# Mutations in a nanobody against a DUF1840 domain-containing protein

The target is a DUF1840 domain-containing protein from Orrella.

Target sequence: MLVTFSSKADMDVMMMEKDARQVLTAAGKITGPEIPERGVFTVEQIDEALHSLQLAIGQESASMDRHPDDQDEDEDDRKPKTKEVVLLAQRASPLMQMMRKSKQANAPVMWETGSGW

Starting design, a nanobody (VHH), with each chain numbered sequentially as shown: QVQLVESGGGLVQAGGSLRLSCAASGAVLRILFMTWFRQAPGKEREFVAAVDLVDDSTTYLPSVKGRFTISRDNAKNTVYLQMSSLKPEDTAVYYCGGLILLRGGSGVAYYYWGQGTQVTVSS

All structures and binding outcomes described here were computed; none was measured in an experiment.

## D52E/Y110N

The first design changed two binder loops. In CDR2, D52 packed on the target's M16 and formed salt bridges with K18 and R91, although it also sat near the like-charged D19. In CDR3, Y110 made only slight contact with P94 and Q97. The double mutant was predicted to diminish binding severely, so the starting design remained the running best. The model settled on no reliable pose, leaving no new contacts to read. Glutamate keeps the negative charge but is longer, which may not suit this crowded, charged spot; the share owed to Y110N is unknown.

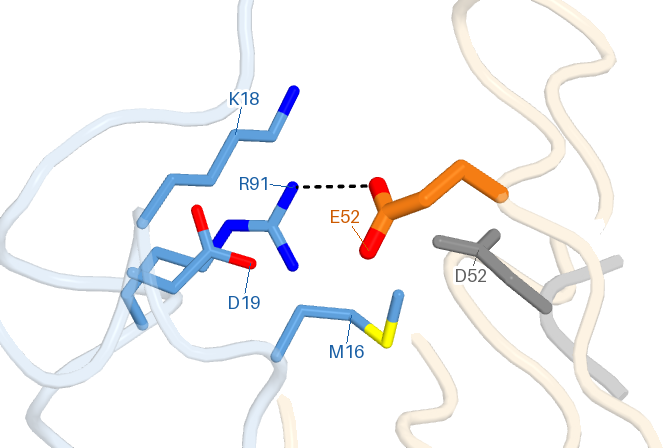
Close-up of D52E, with the old side chain gray, the new one orange and target residues M16, K18, D19 and R91 blue. Here and below, any dashes link polar atoms that lie close in one sampled model; a bond that most other predictions lack is treated as absent in the text.

## V108H/A109L

Both mutations fell in CDR3. V108 lightly touched the target's S93, while the small A109 packed on Q90. This design came out far behind in the prediction, and the running best did not change. Its placement on the target was uncertain. Leucine is much bulkier than alanine and histidine more polar than valine, so either could have disturbed the loop; the pair cannot be separated here.

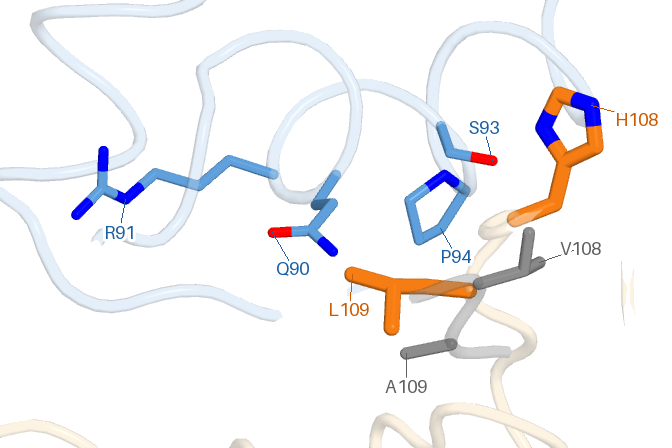
Close-up of V108H and A109L beside target residues Q90, R91, S93 and P94.

## L99P

L99, in CDR3, packed on the target's R91 and P94. Replacing it with proline was predicted to weaken binding, a clear loss though not an extreme one, and the mutation was dropped. The model no longer gave a trustworthy pose. A likely reason is that proline offers a smaller nonpolar surface than leucine and also restricts the backbone.

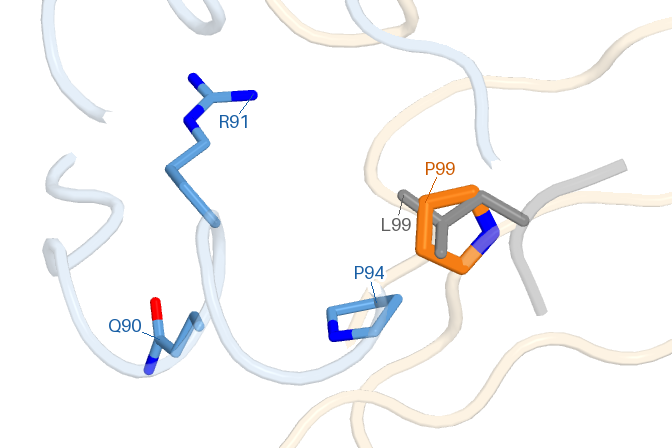
Close-up of L99P near target residues Q90, R91 and P94.

## L101K/Y111R

Two more CDR3 residues changed together. L101 packed on the target's Q90, and Y111 lay against V13, M14 and P94. With lysine and arginine in their places, predicted binding fell sharply, and the running best stood. No dependable pose emerged. Y111 had rested on a largely nonpolar patch, where a positive charge is probably unwelcome, though the contribution of L101K was not isolated.

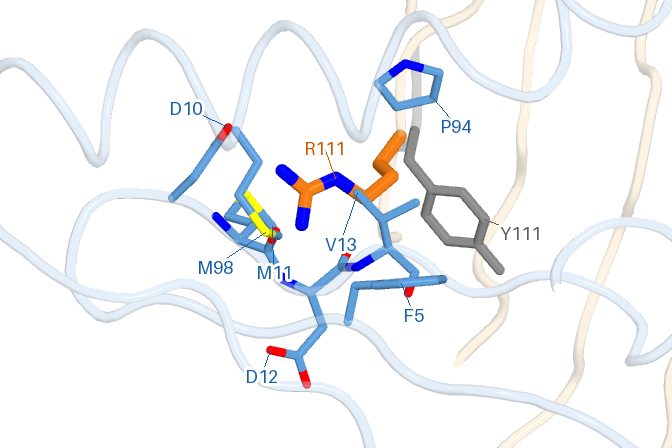
Close-up of Y111R, laid onto the earlier pose, with target residues F5, D10, M11, D12, V13, P94 and M98.

## A50M

A50 sits in CDR2, where its small side chain packed on the target's L2. Methionine at this position was predicted to diminish binding greatly, and alanine was retained. The modelled complex lost its confident arrangement. Since methionine is also nonpolar, its extra size is the more likely problem.

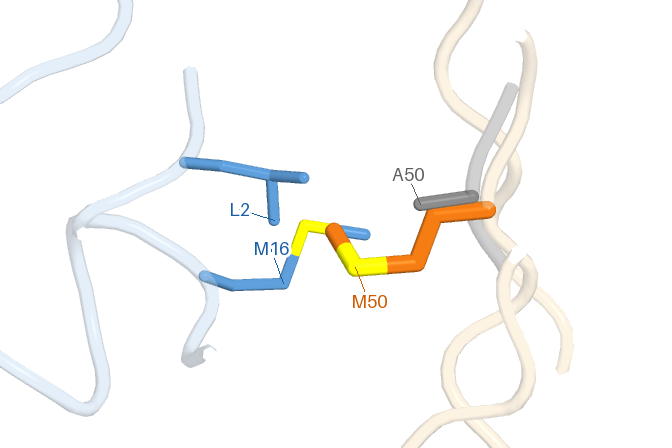
Close-up of A50M, laid onto the earlier pose, with target residues L2 and M16.

## L101I/Y111F

This design returned to the CDR3 pair, in which L101 packed on the target's Q90 and Y111 on V13, M14 and P94. It came out ahead in the prediction by a plain margin, and both mutations were carried forward. I101 and F111 kept the contacts of the residues they replaced. Elsewhere, the binder's A109 gained a backbone hydrogen bond to S93, while framework residue F47 lost its packing on W117. Phenylalanine lacks tyrosine's hydroxyl, which may suit the nonpolar patch better, but the two mutations were not tested apart.

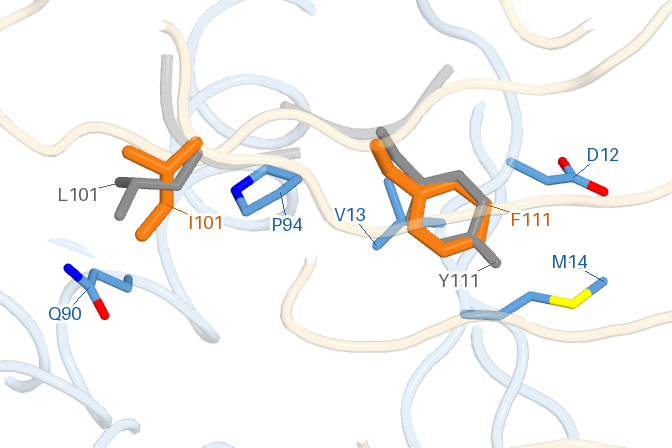
Close-up of L101I and Y111F with target residues D12, V13, M14, Q90 and P94.

## S57K/A109L

S57, in CDR2, lightly touched the target's M16 and K18. A109, in CDR3, packed on Q90 and made a backbone hydrogen bond to S93. The double mutant was predicted to bind far less well than the running best, which was kept. Again, the model found no secure pose. Lysine brings a positive charge near K18, and leucine brings bulk close to Q90; either might have contributed.

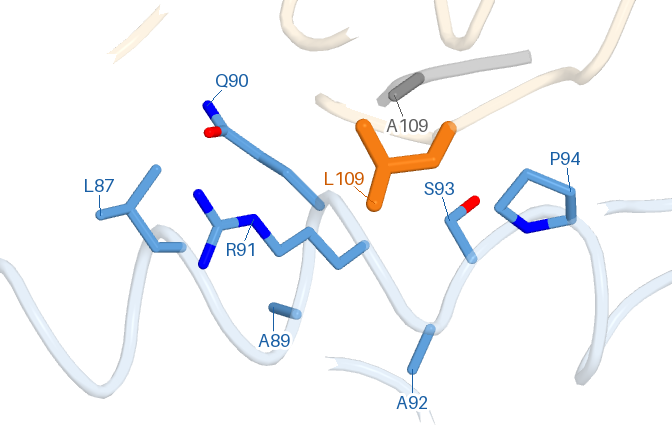
Close-up of A109L, laid onto the earlier pose, with target residues L87, A89, Q90, R91, A92, S93 and P94.

## A109G

Here the same CDR3 alanine, packed on the target's Q90 and bonded through its backbone to S93, became glycine. The mutation was predicted to boost binding plainly, and it joined the running best. G109 gave up the side-chain packing on Q90 but kept the backbone hydrogen bond to S93. The gain suggests that a minimal side chain suits this close approach.

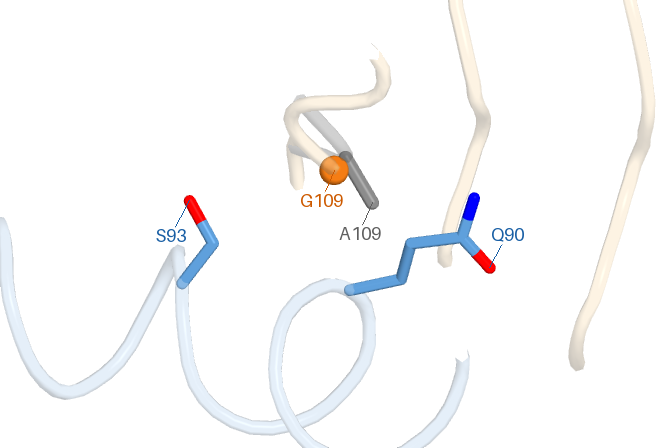
Close-up of A109G with target residues Q90 and S93.

## Y110F/F111L

These neighbouring CDR3 mutations altered Y110, which lightly touched the target's P94 and Q97, and F111, which packed on V13, M14 and P94. Predicted binding dropped heavily, so neither was adopted. The pose became unreliable. Leucine is nonpolar like phenylalanine but lacks its aromatic ring, a possible reason for the loss; Y110F may also have played a part.

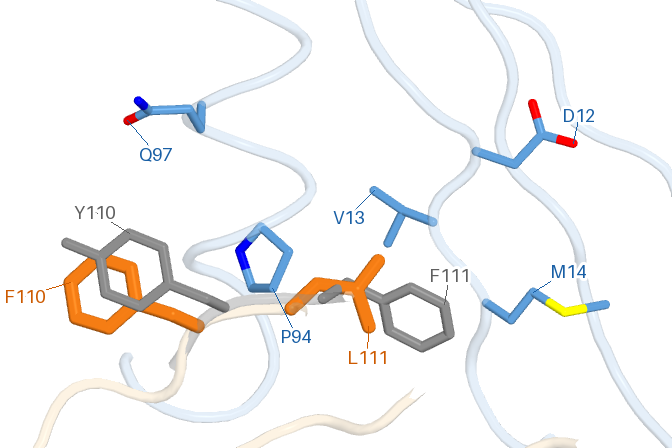
Close-up of Y110F and F111L with target residues D12, V13, M14, P94 and Q97.

## F33V/Y110H

F33, in CDR1, packed across the target's L2, M14, M15 and M16. Y110, in CDR3, made its slight contact with P94 and Q97. Changing both put the design far behind in the prediction, and the running best was unaltered. No pose could be trusted. Valine covers much less nonpolar surface than phenylalanine, which could weaken the hold on this methionine-rich area, although Y110H clouds the comparison.

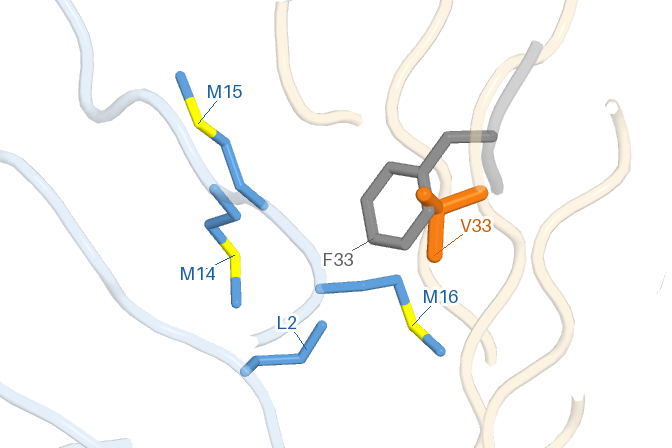
Close-up of F33V with target residues L2, M14, M15 and M16.

## D55E/I101L

In CDR2, D55 formed a salt bridge with the target's K18; in CDR3, I101 packed on Q90. The design with glutamate and leucine was predicted to bind less well, by a plain rather than drastic margin, and was set aside. Yet E55 preserved the salt bridge and L101 still packed on Q90. The contacts therefore do not explain the decline.

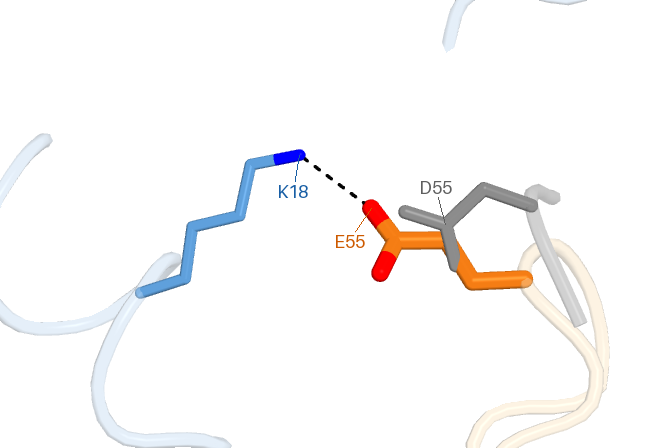
Close-up of D55E with target residue K18.

## L99F

L99 still packed on the target's R91 and P94 from CDR3. Exchanging it for phenylalanine was predicted to cut binding severely, and leucine stayed. The model lost its confident pose. Phenylalanine is also nonpolar, so its larger, rigid ring is a plausible cause.

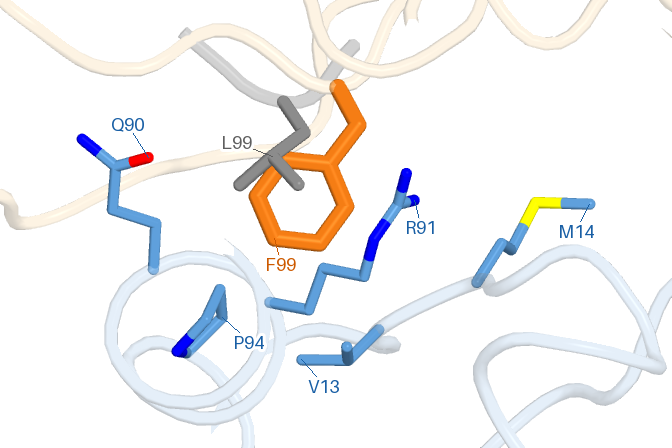
Close-up of L99F with target residues V13, M14, Q90, R91 and P94.

## D52Q/I101V

D52 packed on the target's M16 and bridged to K18 and R91, close to D19, while I101 packed on Q90. With glutamine in CDR2 and valine in CDR3, the design fell far behind in the prediction and was not carried forward. No firm pose resulted. Glutamine has no charge with which to form salt bridges to K18 and R91, a probable handicap, but the smaller V101 may have mattered too.

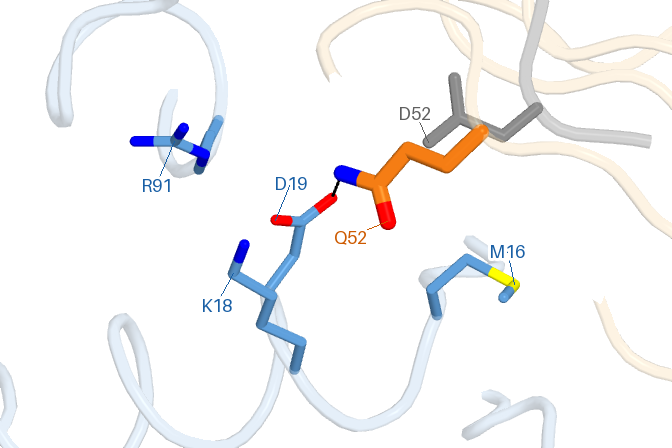
Close-up of D52Q with target residues M16, K18, D19 and R91.

## S57W/Y110W

Both replaced residues had only light contacts: S57 with the target's M16 and K18, and Y110 with P94 and Q97. The paired tryptophans were predicted to diminish binding strongly, leaving the running best in place. W57 did pack on M16, and W110 kept the slight contacts of Y110. However, the binder's L32 moved its packing from Q90 to V86, and V54 lost L87. The bulk of tryptophan may have displaced these neighbours, offsetting the added contact.

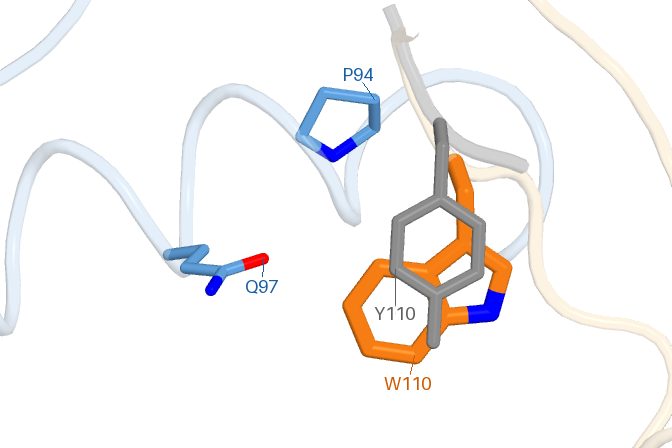
Close-up of Y110W with target residues P94 and Q97.

## T58F/G105R

T58, in CDR2, barely met the target's M16, and G105, in CDR3, had no steady contact with the target. Together, phenylalanine and arginine were predicted to boost binding by a large margin, and both entered the running best. Neither new side chain held a steady target contact. The binder's S106 gained a backbone hydrogen bond to Q90, but this alone hardly accounts for so large a gain, and the cause remains open.

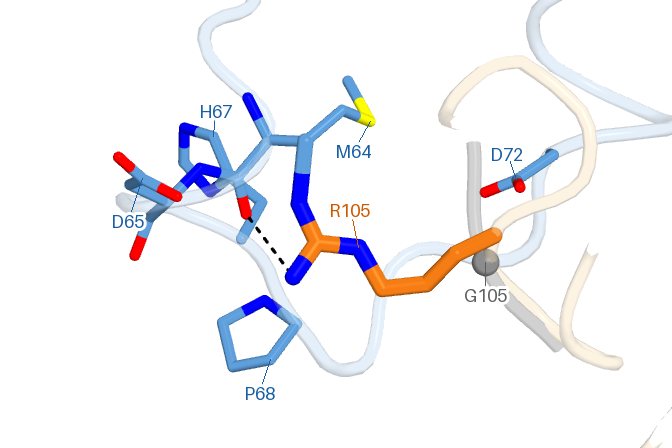
Close-up of G105R, with the old binder laid onto the new pose, and target residues M64, D65, H67, P68 and D72.

## F33P/F111Y

F33 packed on the target's L2, M14 and M16 from CDR1, and F111 on V13, M14 and P94 from CDR3. Proline and tyrosine at these positions sharply reduced predicted binding, so both phenylalanines remained. The pose was no longer reliable. Proline removes F33's aromatic surface, and tyrosine adds a polar hydroxyl beside a nonpolar patch; their separate effects are unknown.

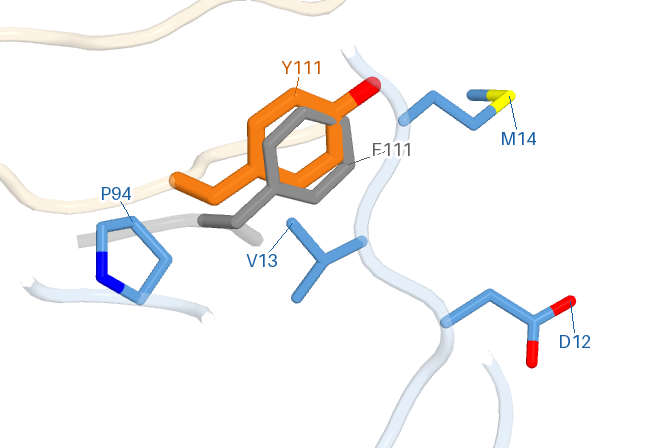
Close-up of F111Y with target residues D12, V13, M14 and P94.

## V54F

V54, in CDR2, packed on the target's L87. Phenylalanine in its place was predicted to diminish binding markedly, and valine was kept. F54 packed instead on E84, V85 and V86, while the binder's L32 shifted from Q90 to V86. The larger ring probably did not fit the original arrangement, so new contacts came at the expense of old ones.

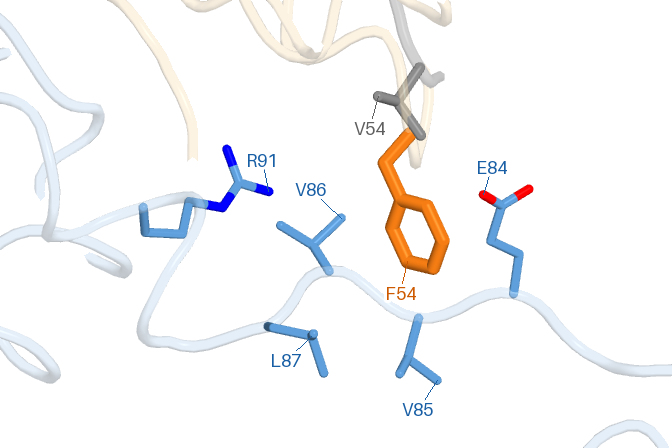
Close-up of V54F with target residues E84, V85, V86, L87 and R91.

## R30W/L99Y

R30, in CDR1, made slight contact with the target's Q90, and L99, in CDR3, packed on R91 and P94. The design carrying tryptophan and tyrosine came out far behind in the prediction, and the running best held. No confident pose was found. Tyrosine is bulkier and more polar than leucine, and R30W adds another large ring, so the loss cannot be assigned to one mutation.

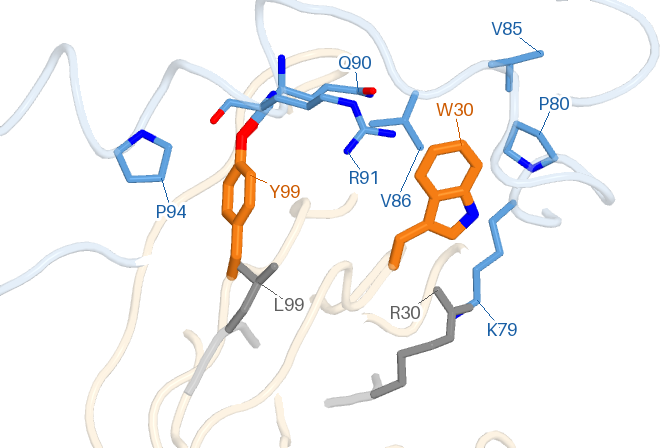
Close-up of R30W and L99Y with target residues K79, P80, V85, V86, Q90, R91 and P94.

## The overall best design

The best design carried T58F, L101I, G105R, A109G and Y111F, and was predicted to bind far better than the starting nanobody.

Final design: QVQLVESGGGLVQAGGSLRLSCAASGAVLRILFMTWFRQAPGKEREFVAAVDLVDDSFTYLPSVKGRFTISRDNAKNTVYLQMSSLKPEDTAVYYCGGLIILRGRSGVGYFYWGQGTQVTVSS

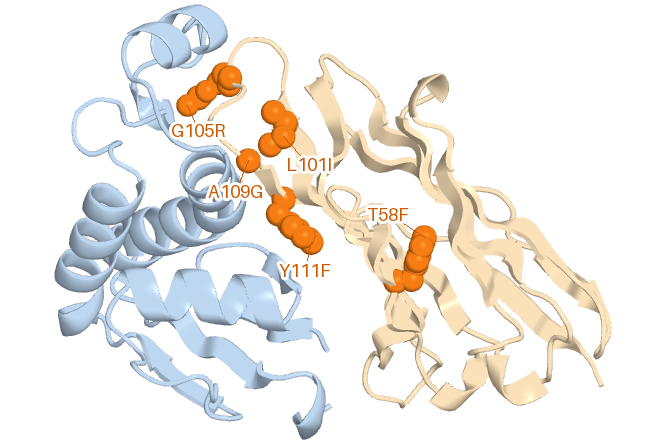
The whole final complex, with the target pale blue, the binder pale orange and the side chains that differ from the start shown as orange spheres.

## What this target wants from a binder

The predictions favor a nonpolar core framed by charge pairs. F33 covers the target's L2, M14 and M16, and F111 covers V13, M14 and P94. Aromatic, nonpolar side chains look best at both positions, although every mutation there was tested alongside another. L99 has firmer support: proline and phenylalanine each lowered predicted binding on their own, which favors leucine against R91 and P94.

Small side chains are favored where the chains come close. Glycine at 109 improved on alanine, and both designs with leucine there did poorly. Alanine at 50 and valine at 54 were each better than the larger residue tried. At 101, isoleucine against Q90 belongs to the best design, but its own benefit was never isolated.

At 52, aspartate faces K18 and R91, and the designs with glutamate or glutamine fared badly, each with a second mutation present. R45, paired with D12, and W113, on M11 and M14, also appear to support the interface, but neither was varied.

The predictions advise against bulk at tight positions, positive charge near the V13, M14 and P94 patch, and trading established packing for new contacts. The large gain with T58F/G105R is a reminder that mutations away from direct contact can matter for reasons the modelled contacts do not show.